# Mutating a nanobody against a DUF1876 protein

The target is a DUF1876 domain-containing protein from Saccharopolyspora: MAATKHWTVDVYFDEDIDHTHADARLRAPVAGELHGKGAARRNPQDRSVPEIGDELAAARALFDLARRLLRTAEDEVERMTGHPARLHT

The starting nanobody, numbered sequentially along the chain: EVQLLESGGGLVQPGGSLRLSCAASGRVKYLDHMAWFRQAPGKERELVSEINSAGSTDYADSVKGRFTISRDNSKNTLYLQMNSLKPEDTAVYYCNAFAISATGIADYWGQGTLVTVSS

Predicted complex (target, then binder):
């Protein structure tokens, strides 16, 4: 019998005059919260490929969160085996 | 392309301090995540500390309280202040950076700077 797991990631935005800041919060039932943070300029300019500040800040926050989650997994393997581990990405 | 150049390594006595720098040049606009890794002879490369452009930081347990990572976004330079150095901190220290943009993610590595902690 397989159990279904549910994790929630919320992305919160805050803007100052120059930047959009994003905070990606992972909530898992057992482990509490992990946070990833990202930022992007509010006034992107002068490129043939437009930059969307909210999307870029969110992407960077999610990337930061993913790296922290991988490090959590690496720490768990080390604790279970007694040896350092690297999870390839 | 981005080039990363480390400096500040050297020989220091146990208990001493060093400050490493990593200067990024080239197309640095989208650099977001930067980190220090180290590799001692005969060992696997390990993460020492990381920081992103939003100021999110993390440290390996072995260096917490002794090392401080920082960056100057206006100069595109990453720093590592290393205090209370121990012989086990002896390694080549590498700068790493990720560019994160709408077109993708690319990573870059420096050539390293040697830190030797010895009596």
């Amino acid at each position: 019998m397989a159990a279904t797991k549910h994790w929630t990631v919320d992305v919160y935005f805050d803007e100052d005059i120059d930047h959009t800041h994003a905070d990606a919060r992972l909530r898992a039932p057992v482990a509490g919260e992990l946070h990833g943070k990202g930022a992007a300029r509010r006034n992107p300019q002068d490129r043939s490929v437009p930059e969307i500040g909210d999307e870029l800040a969110a992407a960077r926050a999610l990337f930061d969160l993913a790296r922290r989650l991988l490090r959590t997994a690496e720490d768990e393997v080390e604790r279970m085996t007694g040896h350092p581990a690297r999870l390839h990405t | 392309e981005v080039q990363l150049l480390e400096s500040g390594g050297g020989l220091v006595q146990p208990g001493g301090s060093l400050r490493l720098s990593c200067a990024a040049s080239g197309r640095v606009k989208y650099l977001d995540h930067m980190a220090w890794f180290r590799q001692a002879p005969g060992k696997e490369r390990e993460l020492v500390s990381e920081i992103n452009s939003a100021g999110s930081t993390d440290y390996a347990d072995s260096v917490k309280g002794r090392f401080t990572i920082s960056r100057d976004n206006s100069k595109n330079t990453l720093y590592l202040q290393m205090n209370s150095l121990k012989p086990e901190d002896t390694a080549v220290y590498y700068c790493n950076a990720f560019a994160i943009s709408a077109t993708g993610i690319a990573d870059y590595w420096g050539q390293g700077t040697l830190v030797t902690v010895s009596s």

None of these binders has been made or tested; all structures and binding effects are predictions.

## 1. S56D + F98I

What happens with S56D in the binder's CDR2 and F98I in its CDR3?

Result: The mutant ranks better and becomes the template. Ser56 hydrogen-bonded to target Asp64 and Arg68; Asp56 forms salt bridges with Lys37 and Arg68, plausibly offsetting its closeness to the like-charged Asp64. Ile98 rests against target Phe63, as Phe98 did. Binder Asn52 moves its hydrogen bond from the target's Lys37 backbone to Asp64, while contacts with target Gly38 and Arg86 disappear. Neither mutation can be credited separately.

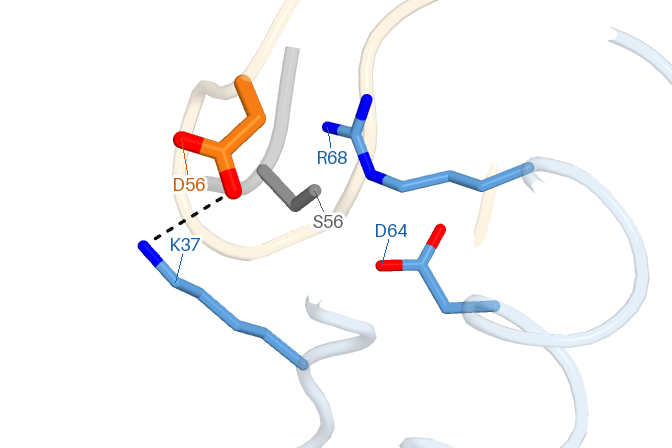
S56D beside Lys37, Asp64 and Arg68, with the old side chain gray, the new one orange and target residues blue. Only one of the repeated predictions is pictured each time, with dashes for its possible hydrogen bonds; the text counts only contacts that most of the models share.

## 2. D32H + I105N

How does the template take D32H in CDR1 with I105N in CDR3?

Result: It ranks far worse, and no reliable binding geometry emerges. Asp32 formed a salt bridge with target Arg60, and Ile105 lay against target Phe63. Histidine lacks the negative charge and asparagine is polar, so either could be responsible.

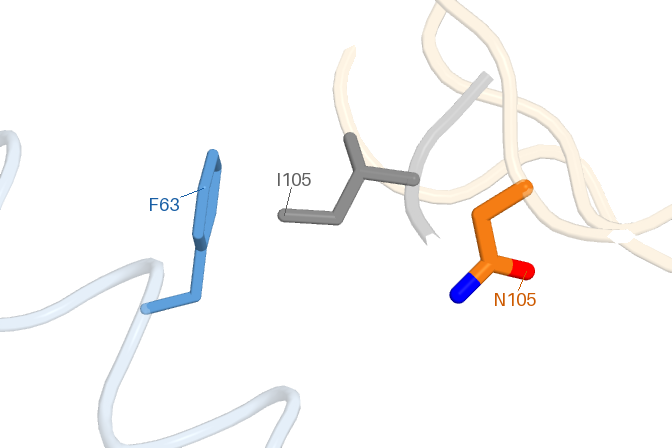
I105N near target Phe63, overlaid on the template's pose.

## 3. S53I + I100V

What about S53I in CDR2 together with I100V in CDR3?

Result: The ranking is essentially unchanged, and the template stays. Ser53 grazed target Lys37, Gly38 and Ala39; Ile53 grazes only Lys37. Val100, one carbon shorter than isoleucine, preserves both the backbone hydrogen bond to target Arg60 and the packing against Arg60 and Phe63.

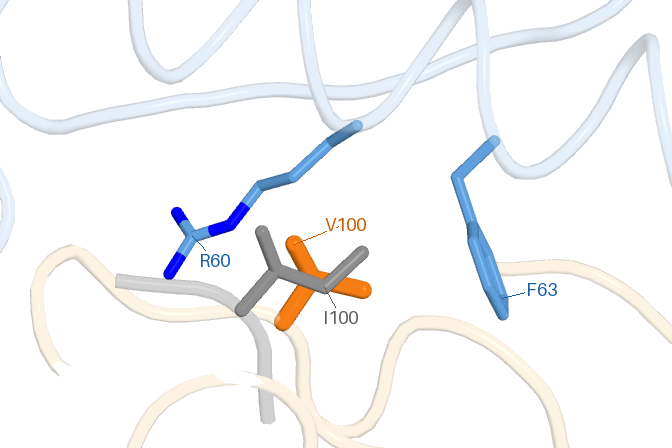
I100V with target Arg60 and Phe63.

## 4. I105F

What does an aromatic ring do in CDR3, through I105F?

Result: It is expected to hurt. Ile105 packed against target Phe63, and two rings might seem natural partners, yet the mutant cannot be placed with confidence. The larger, rigid side chain may fit poorly.

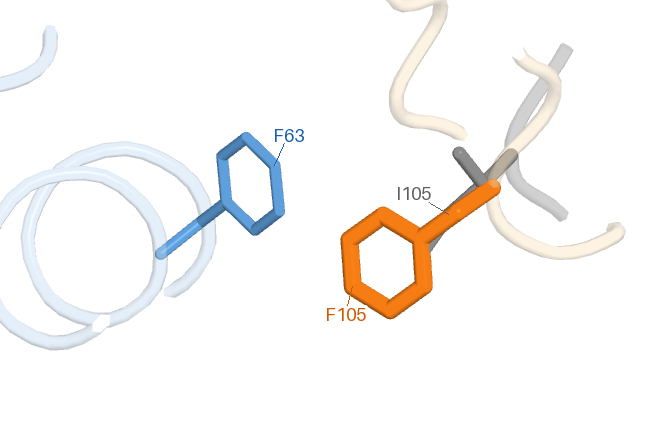
I105F beside target Phe63.

## 5. H33P + A102L

Suppose H33P in CDR1 is paired with A102L in CDR3?

Result: This mutant ranks much worse, with its position on the target unresolved. His33 packed against and hydrogen-bonded to target Arg67. Proline cannot supply that side-chain bond and restricts the backbone. Ala102 only brushed target Leu56, making His33 the likelier loss.

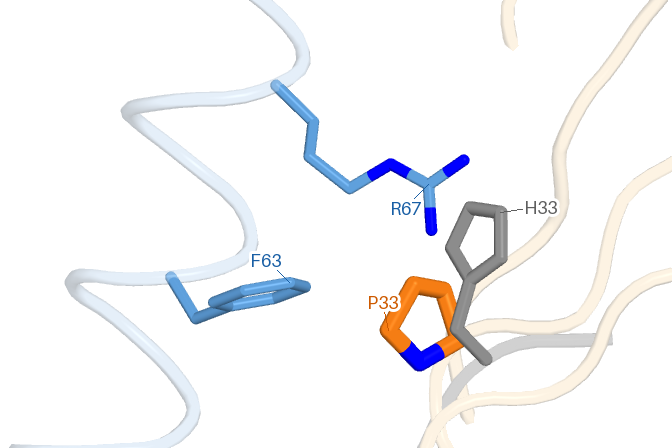
H33P with target Phe63 and Arg67.

## 6. D32W + S101Y

How do two aromatics fare, D32W in CDR1 and S101Y in CDR3?

Result: They are expected to hurt badly, and no dependable complex is predicted. Tryptophan removes the charge that paired with target Arg60, while tyrosine adds bulk where Ser101 skimmed target Leu56 and Arg60. Lost charge and crowding are both plausible causes.

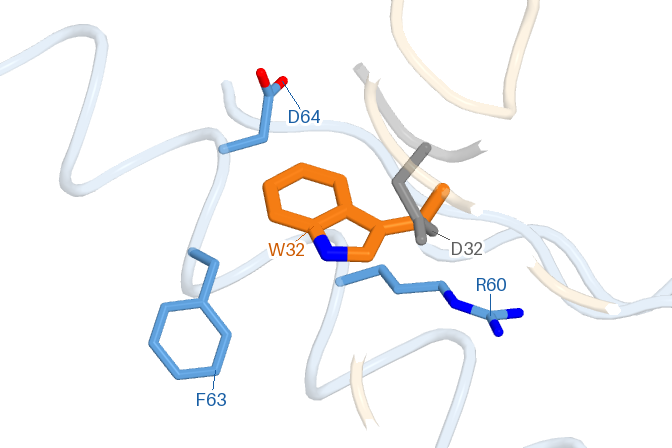
D32W among target Arg60, Phe63 and Asp64.

## 7. A54P

What follows from stiffening CDR2 with A54P?

Result: The mutant ranks worse, and its docking is uncertain. Ala54 sat against Lys37 on a target strand. Proline may deny the loop the shape it needs there.

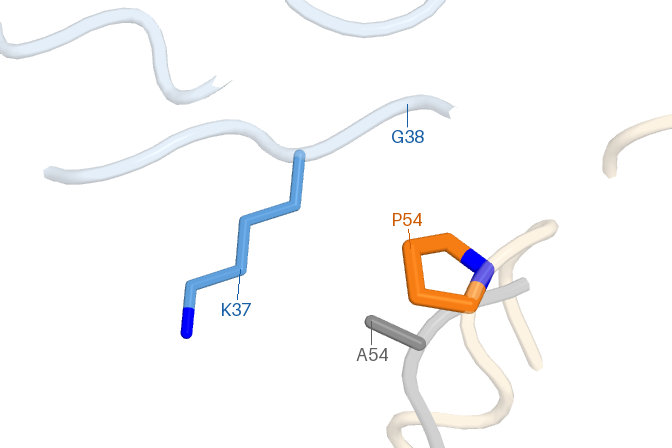
A54P near target Lys37 and Gly38.

## 8. Y30H + A102L

What if A102L returns, now with Y30H in CDR1?

Result: The pair is expected to help and becomes the template. Tyr30 touched target Ala39 and Arg60; the smaller His30 keeps only Arg60. Leu102 finds no consistent partner, so the contacts do not explain the gain. Leucine's acceptance here does strengthen the case against H33P in mutant 5.

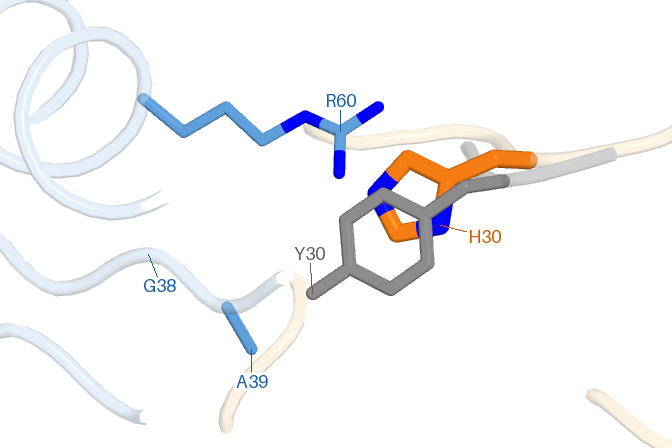
Y30H with target Gly38, Ala39 and Arg60.

## 9. D56Y

What comes of exchanging an acid for a ring in CDR2, with D56Y?

Result: This ranks worse than the template. Tyr56 leans on target Arg68 but gives up the salt bridge and packing with Lys37. Binder Leu47 also loses touch with target Arg71. Charge pairing appears to suit this basic patch more than bulk does.

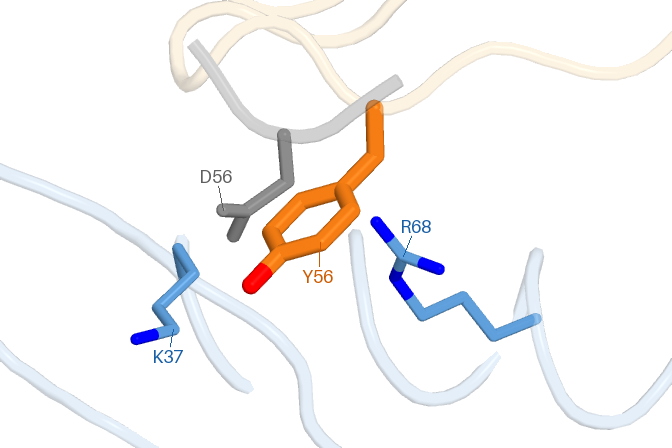
D56Y with target Lys37 and Arg68.

## 10. I100Q + L102H

How does CDR3 respond to two polar replacements, I100Q + L102H?

Result: It ranks far worse, without a trustworthy pose. Leu102 had no stable contact, whereas Ile100 packed against target Arg60 and Phe63. Since valine kept those contacts, position 100 probably needs a nonpolar side chain, although glutamine is not tried alone.

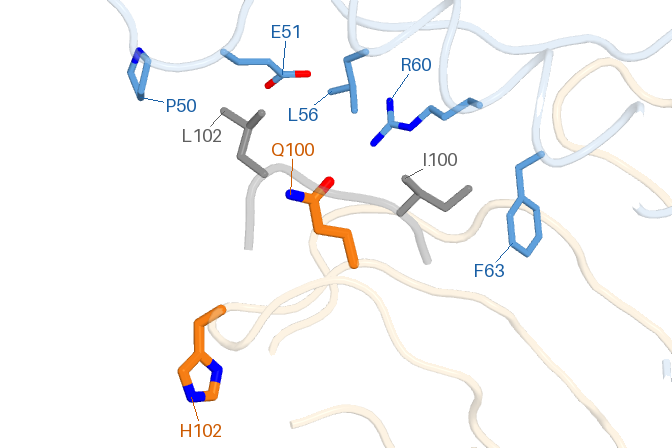
I100Q + L102H overlaid on the template's pose, with target Pro50, Glu51, Leu56, Arg60 and Phe63.

## 11. E50Y + I105T

Where do E50Y in CDR2 and I105T in CDR3 lead?

Result: A large drop in predicted binding follows, and the mutant finds no convincing placement. Glu50 bridged target Arg67 and Arg71, which neutral tyrosine cannot do. Threonine also offers target Phe63 less nonpolar surface than isoleucine did.

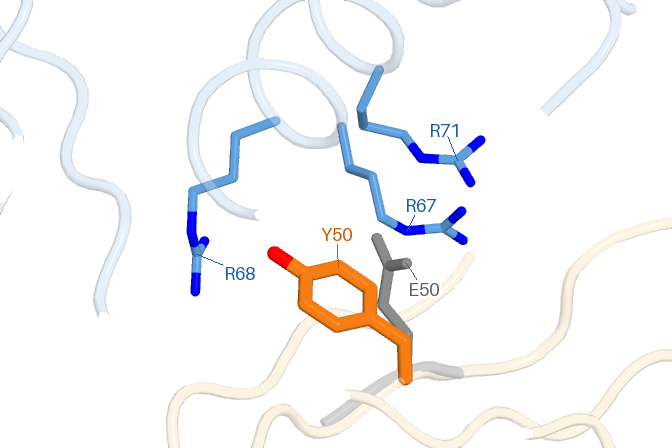
E50Y overlaid on the template's pose, with target Arg67, Arg68 and Arg71.

## 12. D32E + S101T

What about adding one carbon each, with D32E in CDR1 and S101T in CDR3?

Result: The mutant ranks far worse. Glu32 retains the salt bridge to target Arg60, and Thr101 skims Leu56 and Arg60 as serine did. Binder His30 loses its packing on Arg60, but that hardly explains so large a drop.

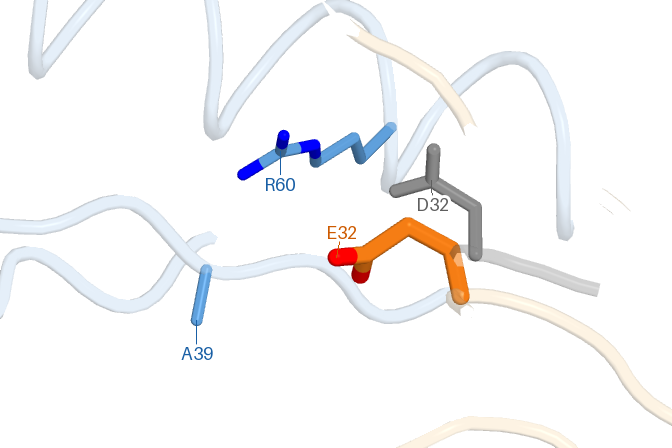
D32E with target Ala39 and Arg60.

## 13. D56Y + I105F

What happens when D56Y and I105F are combined?

Result: Together they are expected to hurt greatly, more than either alone, and the pose becomes unreliable. Removing the salt bridge to target Lys37 while altering the packing at target Phe63 probably weakens two separate footholds.

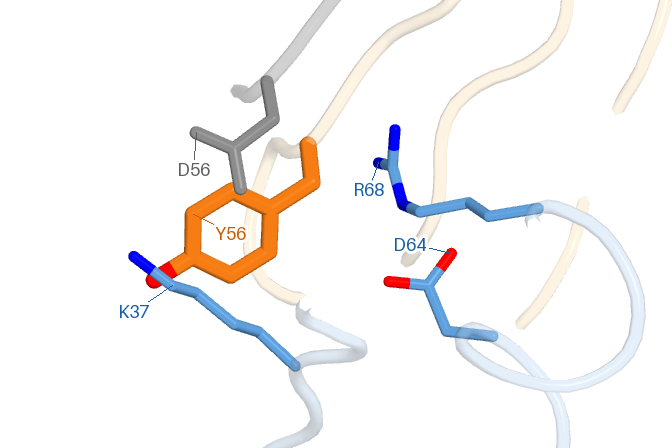
D56Y with target Lys37, Asp64 and Arg68.

## 14. S53R + I98P

How does S53R in CDR2 fare alongside I98P in CDR3?

Result: It ranks much worse, with no credible docking. Arginine brings positive charge near target Lys37, which Ser53 merely grazed. Proline replaces a side chain packed against target Phe63 and may distort CDR3. Their effects cannot be separated.

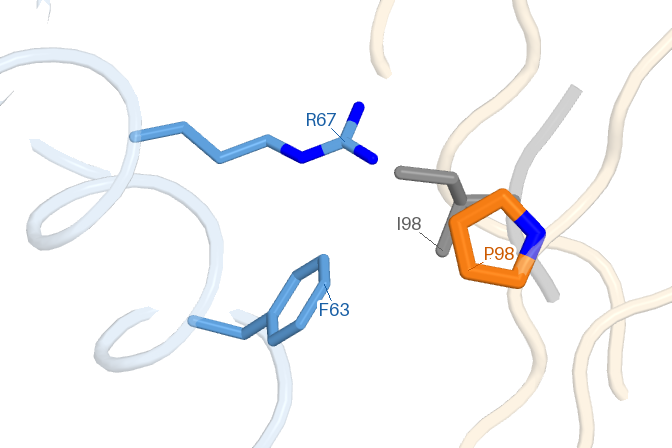
I98P near target Phe63 and Arg67.

## 15. E50V

What does E50V do by itself in CDR2?

Result: It is expected to hurt severely, leaving the complex ill-defined. Valine cannot form salt bridges with target Arg67 and Arg71. With mutant 11, this suggests that the acid matters: neither a small nor a large neutral residue has stood in for it.

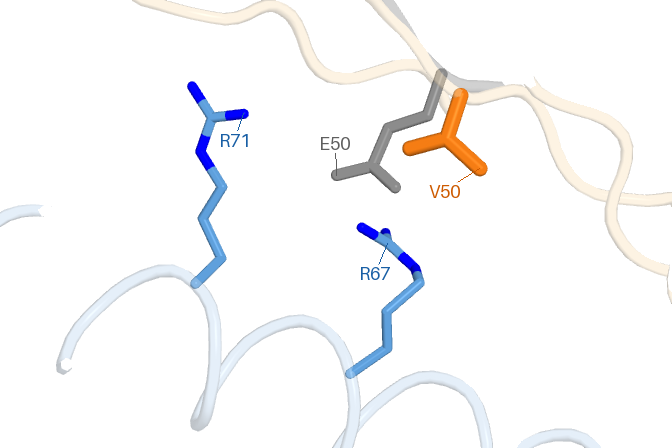
E50V with target Arg67 and Arg71.

## 16. D32Y + D56W

What if aromatics enter CDR1 and CDR2 through D32Y + D56W?

Result: The ranking is far worse, and no pose is well supported. The aspartates paired with target Arg60 and Lys37, respectively. Rings can lie against basic side chains, but apparently do not replace those charges here.

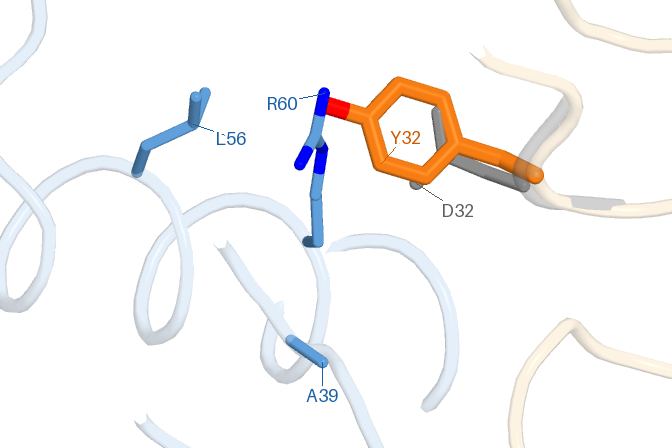
D32Y overlaid on the template's pose, with target Ala39, Leu56 and Arg60.

## 17. S53W

And an aromatic at another CDR2 position, S53W?

Result: This ranks better and becomes the template. Ser53 had only glancing contact with target Lys37 and Gly38. Trp53 packs against His19, His21 and Ala39 on the target's strands. Its broad ring seems to cover surface that serine and isoleucine could not, without sacrificing a salt bridge.

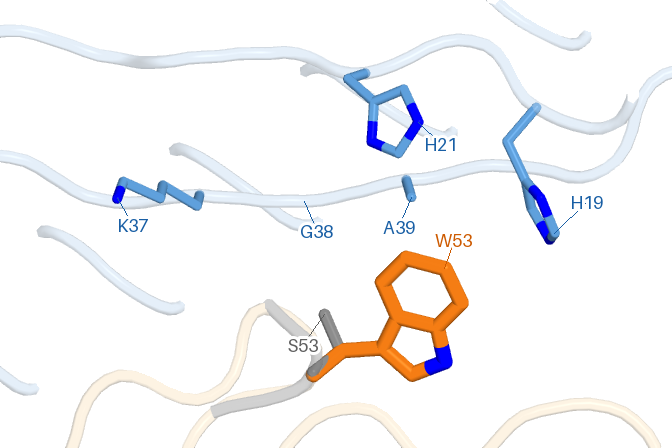
S53W among target His19, His21, Lys37, Gly38 and Ala39.

## 18. N52S

What is the effect of shortening its CDR2 neighbor with N52S?

Result: The mutation is expected to hurt. Binder Asn52 hydrogen-bonded to and packed against target Asp64, whereas Ser52 only brushes Asp64 and Arg68. Serine is polar too, but probably too short to keep the bond.

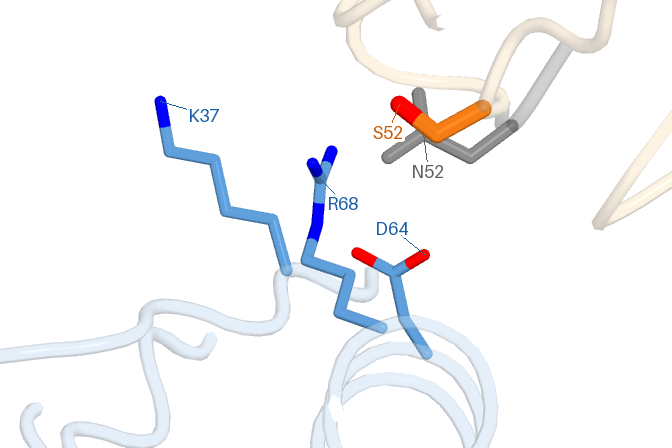
N52S with target Lys37, Asp64 and Arg68.

## 19. D32T + I105R

How does the template handle D32T in CDR1 with I105R in CDR3?

Result: The mutant ranks far worse, and the binder shifts. Thr32 touches target Arg60 without a salt bridge. Arg105 packs against target Phe63, which Ile105 only grazed in this template, but brings positive charge close to Arg67. Binder His33 and Trp53 gain hydrogen bonds to target Asp64 and the Lys37 backbone, respectively, while His30 leaves Arg60 and Trp53 leaves His19. The new bonds apparently cannot offset the poorer charge match.

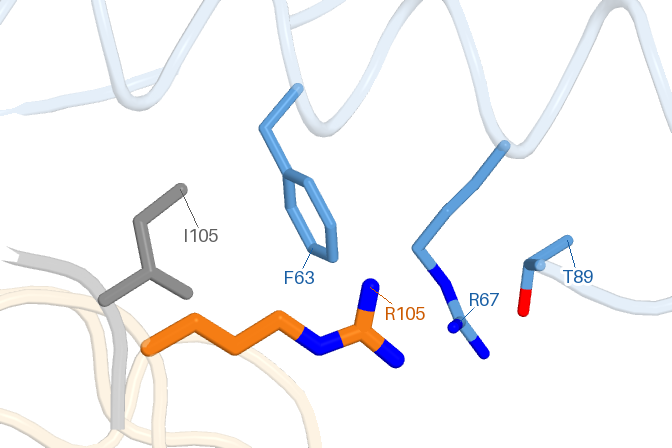
I105R with target Phe63, Arg67 and Thr89.

## What the target wants

The best design is mutant 17, carrying Y30H + S53W + S56D + F98I + A102L: EVQLLESGGGLVQPGGSLRLSCAASGRVKHLDHMAWFRQAPGKERELVSEINWAGDTDYADSVKGRFTISRDNSKNTLYLQMNSLKPEDTAVYYCNAIAISLTGIADYWGQGTLVTVSS

It ranks far better than the start, with moderate confidence in its predicted interface.

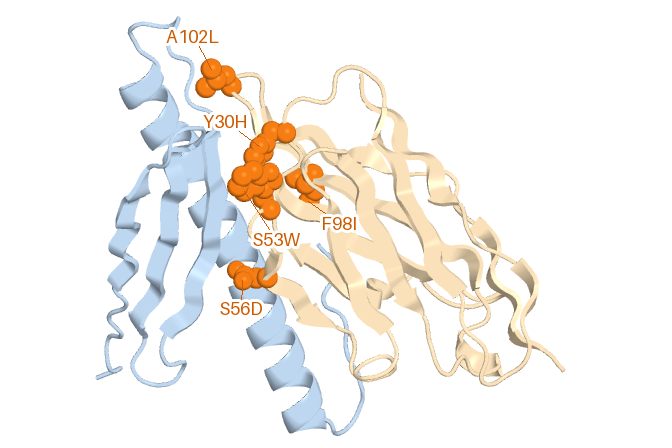
The final complex, with the target pale blue, the binder pale orange and side chains that differ from the start as orange spheres.

The predictions favor acids facing the target's basic residues: binder Asp32 at Arg60, Glu50 at Arg67 and Arg71, and Asp56 at Lys37 and Arg68. Asp58 also pairs with Arg71, though it is never varied. Hydrogen bonds from binder His33 to Arg67 and Asn52 to Asp64 complete this polar network.

They also favor compact nonpolar side chains around target Phe63, with isoleucine at binder positions 98 and 105 and isoleucine or valine at 100. Tryptophan at 53 suits the strand surface of target His19, His21 and Ala39. Binder His30 packs against Arg60, and Leu102 reaches target Ile52 in the final model, though their separate contributions are unknown.

The predictions discourage neutralizing the acids, shortening Asn52, and placing proline at 54 or phenylalanine at 105. Proline at 33 or 98, polar residues at 100 or 105, and any replacement of Asp32, even glutamate, also look risky, although that evidence comes only from paired mutations.